Nanobody variants against ribosomal protein uS10

The target is uS10, a protein of the small ribosomal subunit. The site spans a helix, the strands beside it and the adjoining loops.

Target sequence: MIGKERIRIRLKAYDYRVLDQSTGEIVDTARRTGAQIAGPIPLPTVKNKYCVLRSPHVDKKSREAFEIRTHKRLLDILEPTQQTVDALMKLDLPAGVDVEIKAFGKEHK

Starting nanobody (VHH): DVQLVESGGGLVQAGGSLRLSCAASGFTVYDYLTYWGRQAPGKGREWVSGILSGADFTAYASSVKGRFTISRDNAKNTLYLQMNNLKPEDTALYYCAKARDLRSREDDYWGQGTQVTVSS

Predicted structure:
Amino acid sequence: MIGKERIRIRLKAYDYRVLDQSTGEIVDTARRTGAQIAGPIPLPTVKNKYCVLRSPHVDKKSREAFEIRTHKRLLDILEPTQQTVDALMKLDLPAGVDVEIKAFGKEHK
Amino acid sequence: DVQLVESGGGLVQAGGSLRLSCAASGFTVYDYLTYWGRQAPGKGREWVSGILSGADFTAYASSVKGRFTISRDNAKNTLYLQMNNLKPEDTALYYCAKARDLRSREDDYWGQGTQVTVSS
């Protein structure tokens, strides 16, 4: 119990279908290598709104607004095996998915 | 800006050892996944070893497991690769890289590399 190791993975993408596919690949990789998973859980979606003029010389009613949504997932890989770490670092994820990774517990020696 | 400068390469006999260093600036090696790769003449780039941000979780290519050890010194902001029992097939340009995510490929920040040559 003391010094339990985990790897926290935060995924972001504009396309939630690609995001969930990539999250699934990570989950499958962890399970295949004998690690346990907590999550994945959705994190709040970030919405960015942009306003683009259709013409610089037209009135305000010609403006177009776009919304870009960033979907997020969080998961922890619990007590990862060496095989888990090896496989994660070689995993090929599609373009358009950003992954942040932080490991915990290994430095308590 | 992000810079990675490799050193420690050279000519060594088979069975020998070398320690490569990668001095980093513009970022803190502790906060990012960092890794070593290599490229032999006439071959594509091969991932060699990586170390995760935060904790010292390490991974190795099967061809180097048990012979190579990745480490880092956070005080010097430097990544290391200890290479033991070197073989002629380890001959390559070795480079270090800063990964942003697990996709650690073409959009990573890379050093220029240090040549390692292992004679038989």

All structures and binding effects described here are computed, not measured. Numbering is sequential along each chain and follows no antibody scheme.

At the start, the binder's CDR2 lies against target strand residues I7, I101 and A103 and reaches the helix at target V85 and M89. In the binder's framework, W47 touches the same helix and K65 forms a salt bridge with target D86. This design is the first running best.

1. R105G removes a CDR3 side chain that only grazes target L91. The predicted effect is negative, and the variant has no reliable pose. So faint a contact does not explain the loss, though glycine may make the loop too flexible.

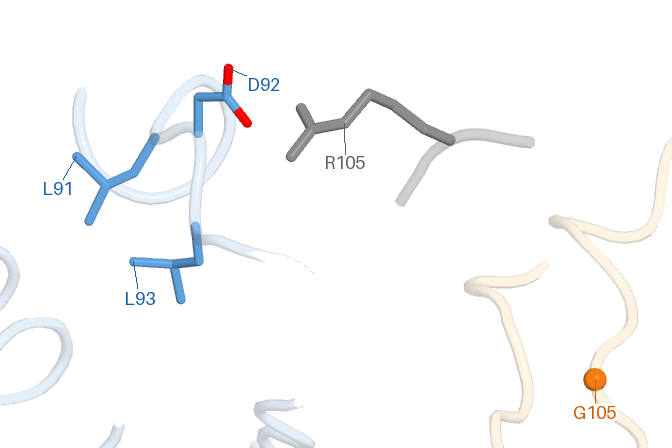
R105G overlaid on the earlier pose near target L91, D92 and L93, with the old residue gray, the new one orange and target residues blue. Here and below, any dashes link polar atoms that lie close in one sampled model; the text goes by what most predictions agree on, which may be fewer bonds.

2. F57D replaces a CDR2 ring that rests against target E5, I7, P80, V85, A103 and K106. Predicted affinity falls, and the binder's placement becomes uncertain. A short, charged side chain is probably a poor cover for this largely nonpolar patch.

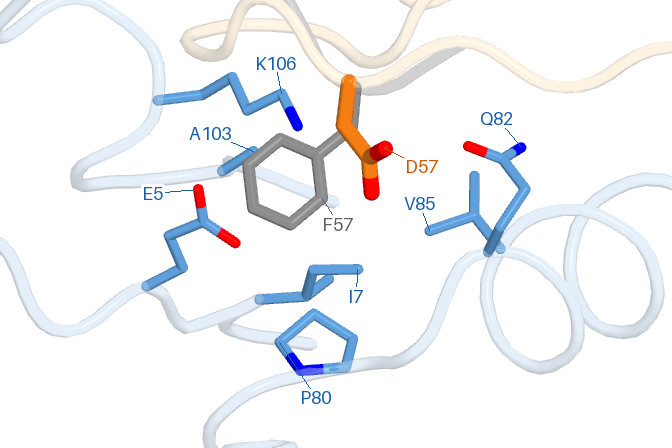
F57D overlaid on the earlier pose, with target I7, P80, V85 and A103.

3. L33W enlarges a CDR1 residue that lies against target M89. The swap is disfavored by the calculation, which finds no dependable pose. The indole may be too bulky for the space beside the methionine.

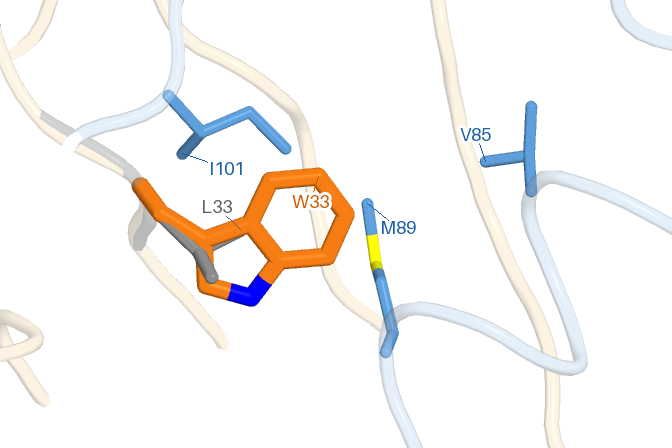
L33W overlaid on the earlier pose, with target V85, M89 and I101.

4. S53P changes a CDR2 serine that hydrogen-bonds to the backbone of target I101 and, through its own backbone, to that of target A103. The predicted gain is large, and this variant becomes the running best. Proline keeps the bond to target A103 and packs against target I101. Binder L102 also reaches that isoleucine, while binder Y30 and N74 meet target H108. The ring likely adds nonpolar contact while holding the loop in a shape that suits the strand.

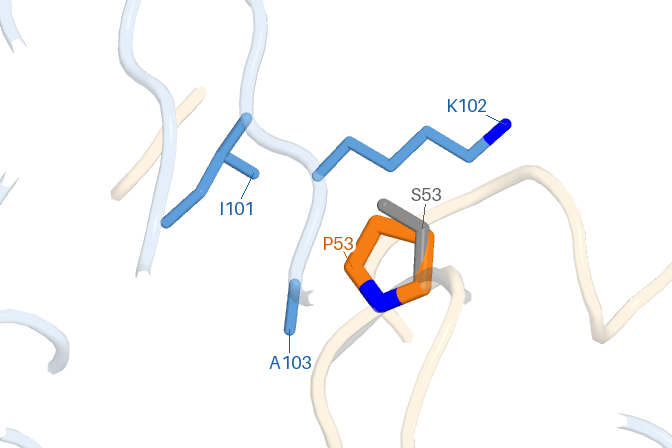
S53P beside target I101, K102 and A103.

5. P53Y puts a large aromatic group where proline meets target I101 and A103. Predicted affinity decreases sharply, with no trustworthy pose. The position seems to suit a compact, rigid residue, and tyrosine may crowd the strand.

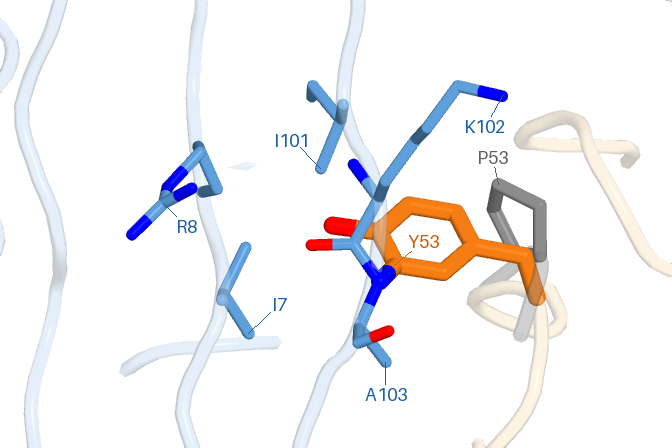
P53Y with target I7, R8, I101 and A103.

6. L102F exchanges a CDR3 leucine that contacts target V99 and I101. Predicted affinity is essentially unchanged, so leucine stays. Phenylalanine touches the same pair, although binder Y30 and N74 leave target H108 and binder L52 leaves target I101. Either hydrophobic side chain apparently serves here.

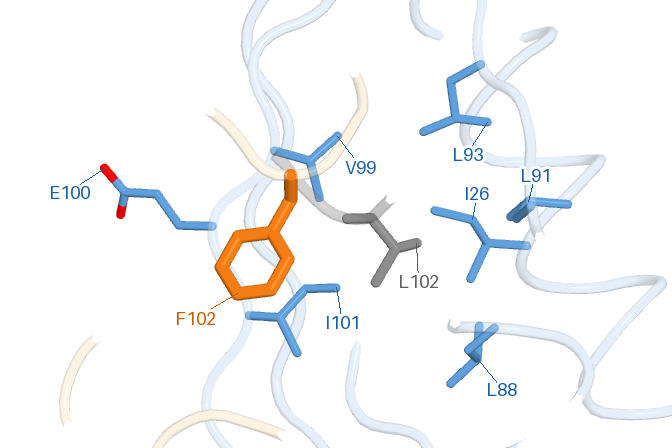
L102F among target L88, L91, V99 and I101.

7. L102D brings a charge to the same contact with target V99 and I101. A large predicted loss follows, and no convincing complex forms in the model. Since phenylalanine is tolerated, the likely cause is the cost of stripping water from a carboxylate in nonpolar surroundings.

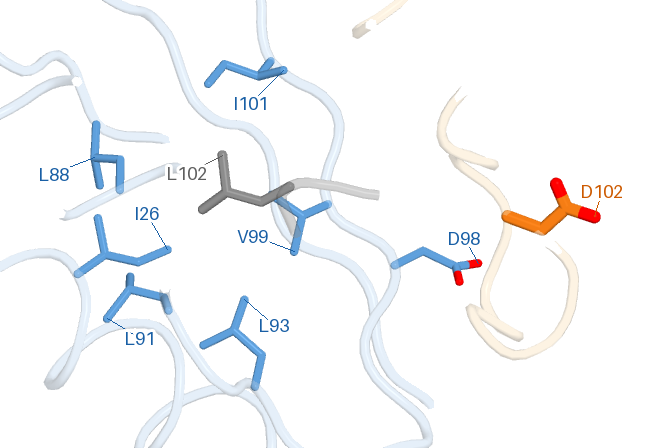
L102D overlaid on the earlier pose, with target L91, D98, V99 and I101.

8. D56W replaces a CDR2 aspartate in marginal contact with target K106. Predicted affinity rises, and the swap joins S53P in the running best. Tryptophan lies against target H108, and its backbone hydrogen-bonds to that of target K106. Binder A55 and Y60 gain contacts with target G105 and K90, respectively, while binder Y30 and N74 lose target H108 and binder R103 stops packing against target D92. The broad ring probably helps seat the target's terminal loop along CDR2.

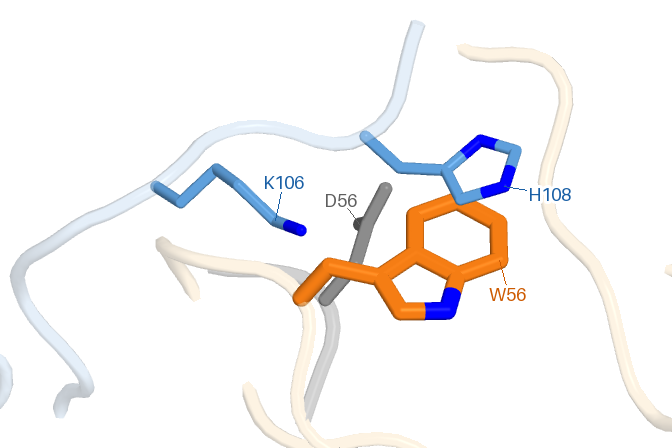
D56W beside target K106 and H108.

9. S104P alters a CDR3 serine with no consistent target contact. The calculation favors it, and it is carried forward. Proline itself only brushes target M89, but binder L102 now packs against target L91, and binder R103 against target K90 and L91. Binder W47, A59 and Y60 give up some contact with the helix. The benefit may be indirect, with a stiffer loop positioning the neighboring residues.

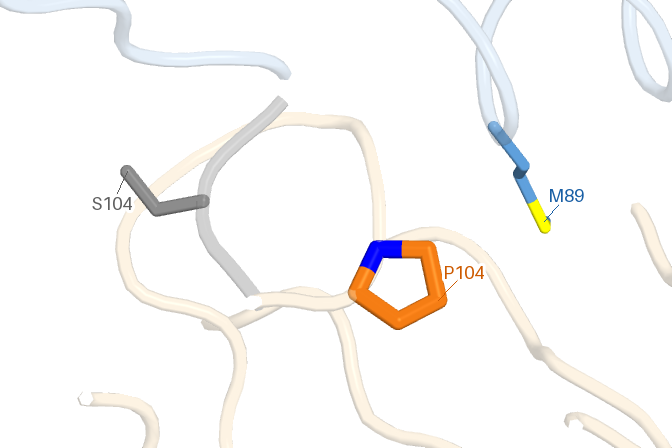
S104P near target M89, with the old binder overlaid on the new pose.

10. G50D adds a charged side chain at a CDR2 position that scarcely reaches target M89. The predicted effect is strongly negative, and the pose is unresolved. There may be little room for a side chain here, especially one that needs hydration.

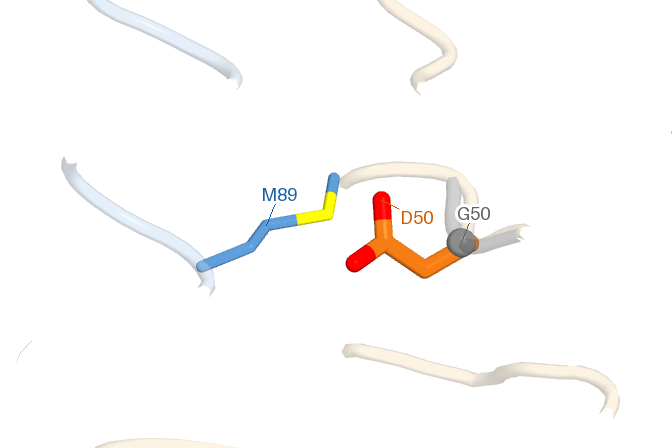
G50D overlaid on the earlier pose beside target M89.

11. R103Y replaces a CDR3 arginine that lies along target K90, L91 and D92 and forms a salt bridge with the last. Predicted affinity falls steeply, leaving no reliable pose. This variant alone cannot separate the loss of charge from a poor fit of the ring.

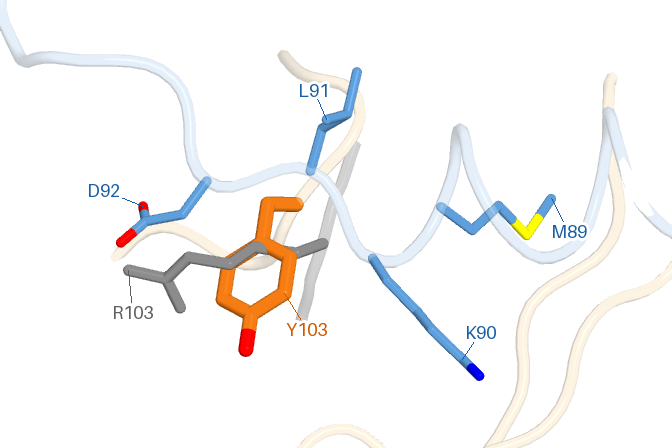
R103Y with target M89, K90, L91 and D92.

12. R103G removes that same side chain, along with its salt bridge to target D92. The predicted effect is about neutral, and the running best keeps arginine. Glycine makes a backbone hydrogen bond with target L91, and binder W47 replaces binder L33 against target M89. The salt bridge thus appears dispensable, which suggests that tyrosine's difficulty is its shape.

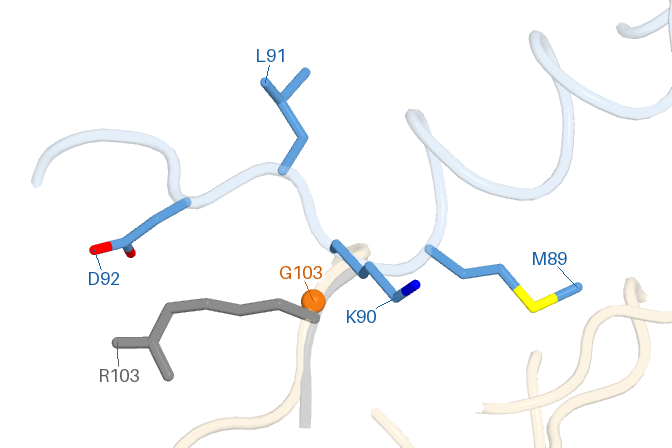
R103G with target M89, K90, L91 and D92.

13. L33N turns the CDR1 leucine on target M89 into a polar residue of similar size. The result is a large predicted loss. Asparagine only skims target M89 and I101. Other contacts shift: binder L52, A59 and L102 lose target V85, D86 and L91, respectively, although new contacts form with target I7 and V99. Taken with L33W, this suggests a need for both moderate size and nonpolar character.

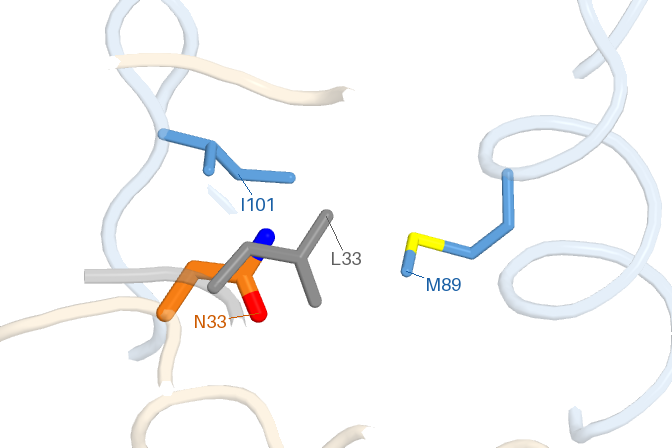
L33N near target M89 and I101.

14. W56S shrinks the CDR2 residue that covers target H108 and bonds to the backbone of target K106. Predicted affinity decreases. Serine makes neither contact and touches target E107 instead, while binder W47 again takes over target M89 from binder L33. Both small polar residues tried here trail tryptophan, plausibly because they lack its packing surface.

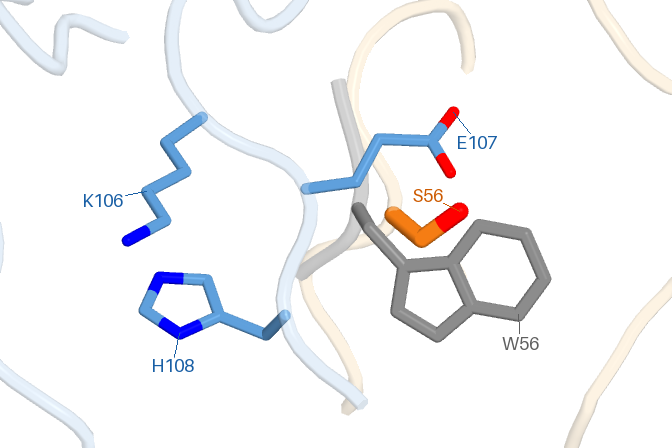
W56S with target K106, E107 and H108.

15. Y30P changes a CDR1 tyrosine that lightly touches target K102. It is strongly disfavored by the calculation. Proline makes no lasting target contact, and target M89 trades binder L33 for binder W47. The direct contacts explain little, but proline may distort the CDR1 backbone.

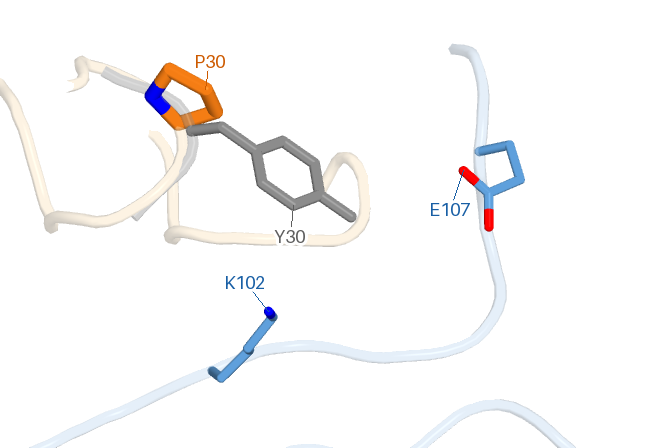
Y30P near target K102 and E107.

16. T58R lengthens a CDR2 residue whose backbone hydrogen-bonds to target Q82. Predicted affinity falls markedly. That bond survives, yet binder L102 loses target L91 and binder R103 loses target K90. Local contacts offer no clear cause, though the branched threonine may support the binder's own strand.

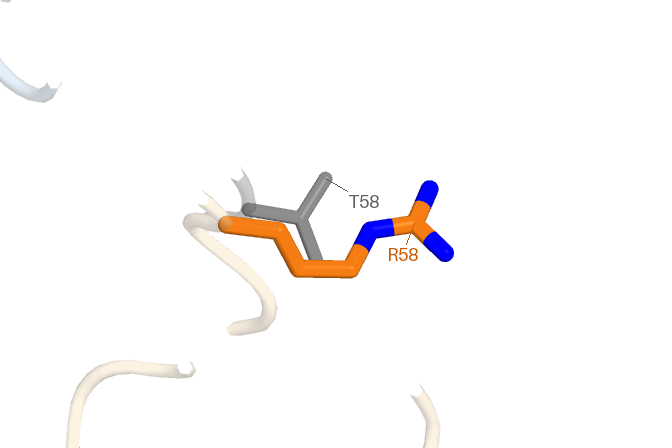
T58R, with no target residue close enough to be drawn.

17. D31R reverses the charge of a CDR1 aspartate that forms a salt bridge with target K102. The predicted loss is large, and the binder cannot be placed with confidence. An attraction to the lysine has probably become a repulsion.

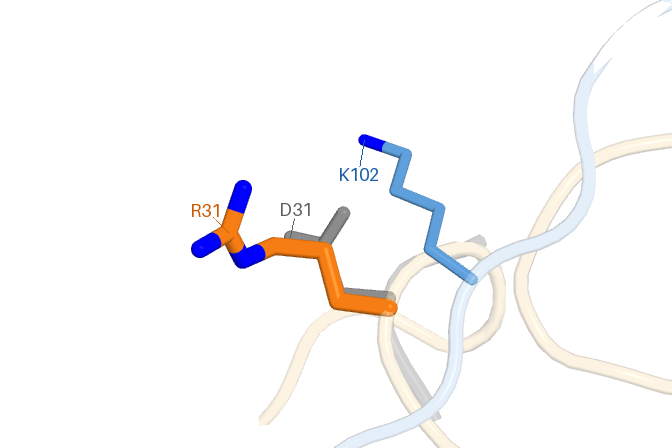
D31R overlaid on the earlier pose beside target K102.

18. A55D replaces a CDR2 alanine that nestles against target A103, F104 and G105 and shares a backbone hydrogen bond with the first. Predicted affinity decreases greatly. Aspartate keeps that bond and adds others to the backbone of target G105 and K106, while binder L33 loses target M89. The new bonds may not repay the cost of partly burying a charge.

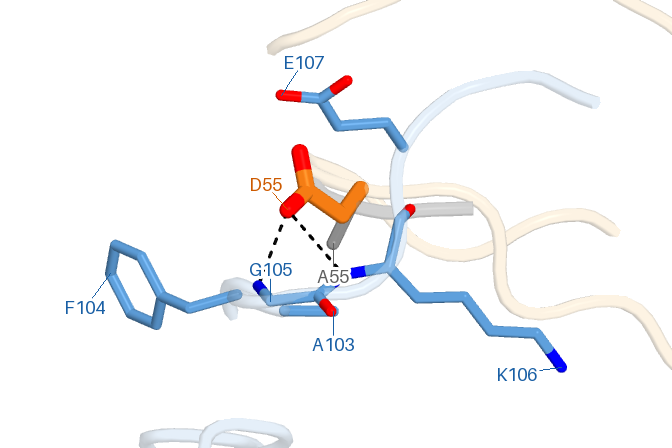
A55D with target A103, F104, G105 and K106.

The best design overall is S53P/D56W/S104P, a large predicted gain over the start, with a confidently modelled interface.

Final sequence: DVQLVESGGGLVQAGGSLRLSCAASGFTVYDYLTYWGRQAPGKGREWVSGILPGAWFTAYASSVKGRFTISRDNAKNTLYLQMNNLKPEDTALYYCAKARDLRPREDDYWGQGTQVTVSS

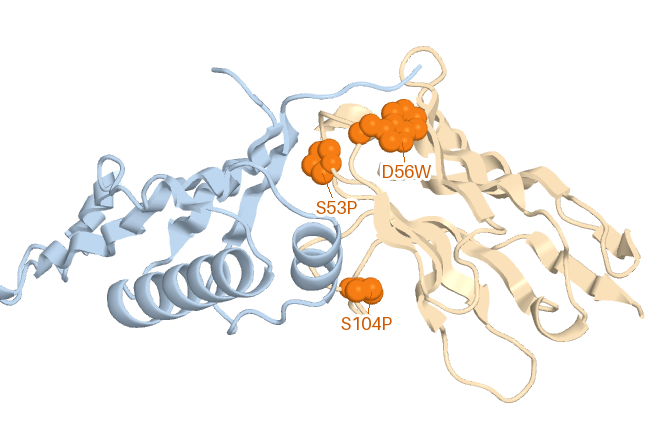
The whole final complex, with the target pale blue, the binder pale orange and the side chains that differ from the start as orange spheres.

The predictions favor a binder whose CDR2 follows the target's last strand and terminal loop through backbone hydrogen bonds and nonpolar packing. That means proline at binder position 53, a small uncharged residue at 55, tryptophan at 56 against target H108, and phenylalanine at 57 over target P80, V85 and A103. Threonine is preferred to arginine at binder position 58.

In CDR1, the predictions favor an acid at 31 facing target K102 and a medium-sized hydrophobic residue at 33 on target M89. In CDR3, they favor leucine or phenylalanine at 102 against target V99 and I101, arginine or glycine at 103, and proline at 104.

On the binder, the calculations argue against aspartate at 50, 55, 57 or 102, a positive charge at 31, asparagine at 33, and bulky aromatics at 33, 53 or 103. Proline at 30 and glycine at 105 are also disfavored, so even positions with little target contact can matter to predicted affinity.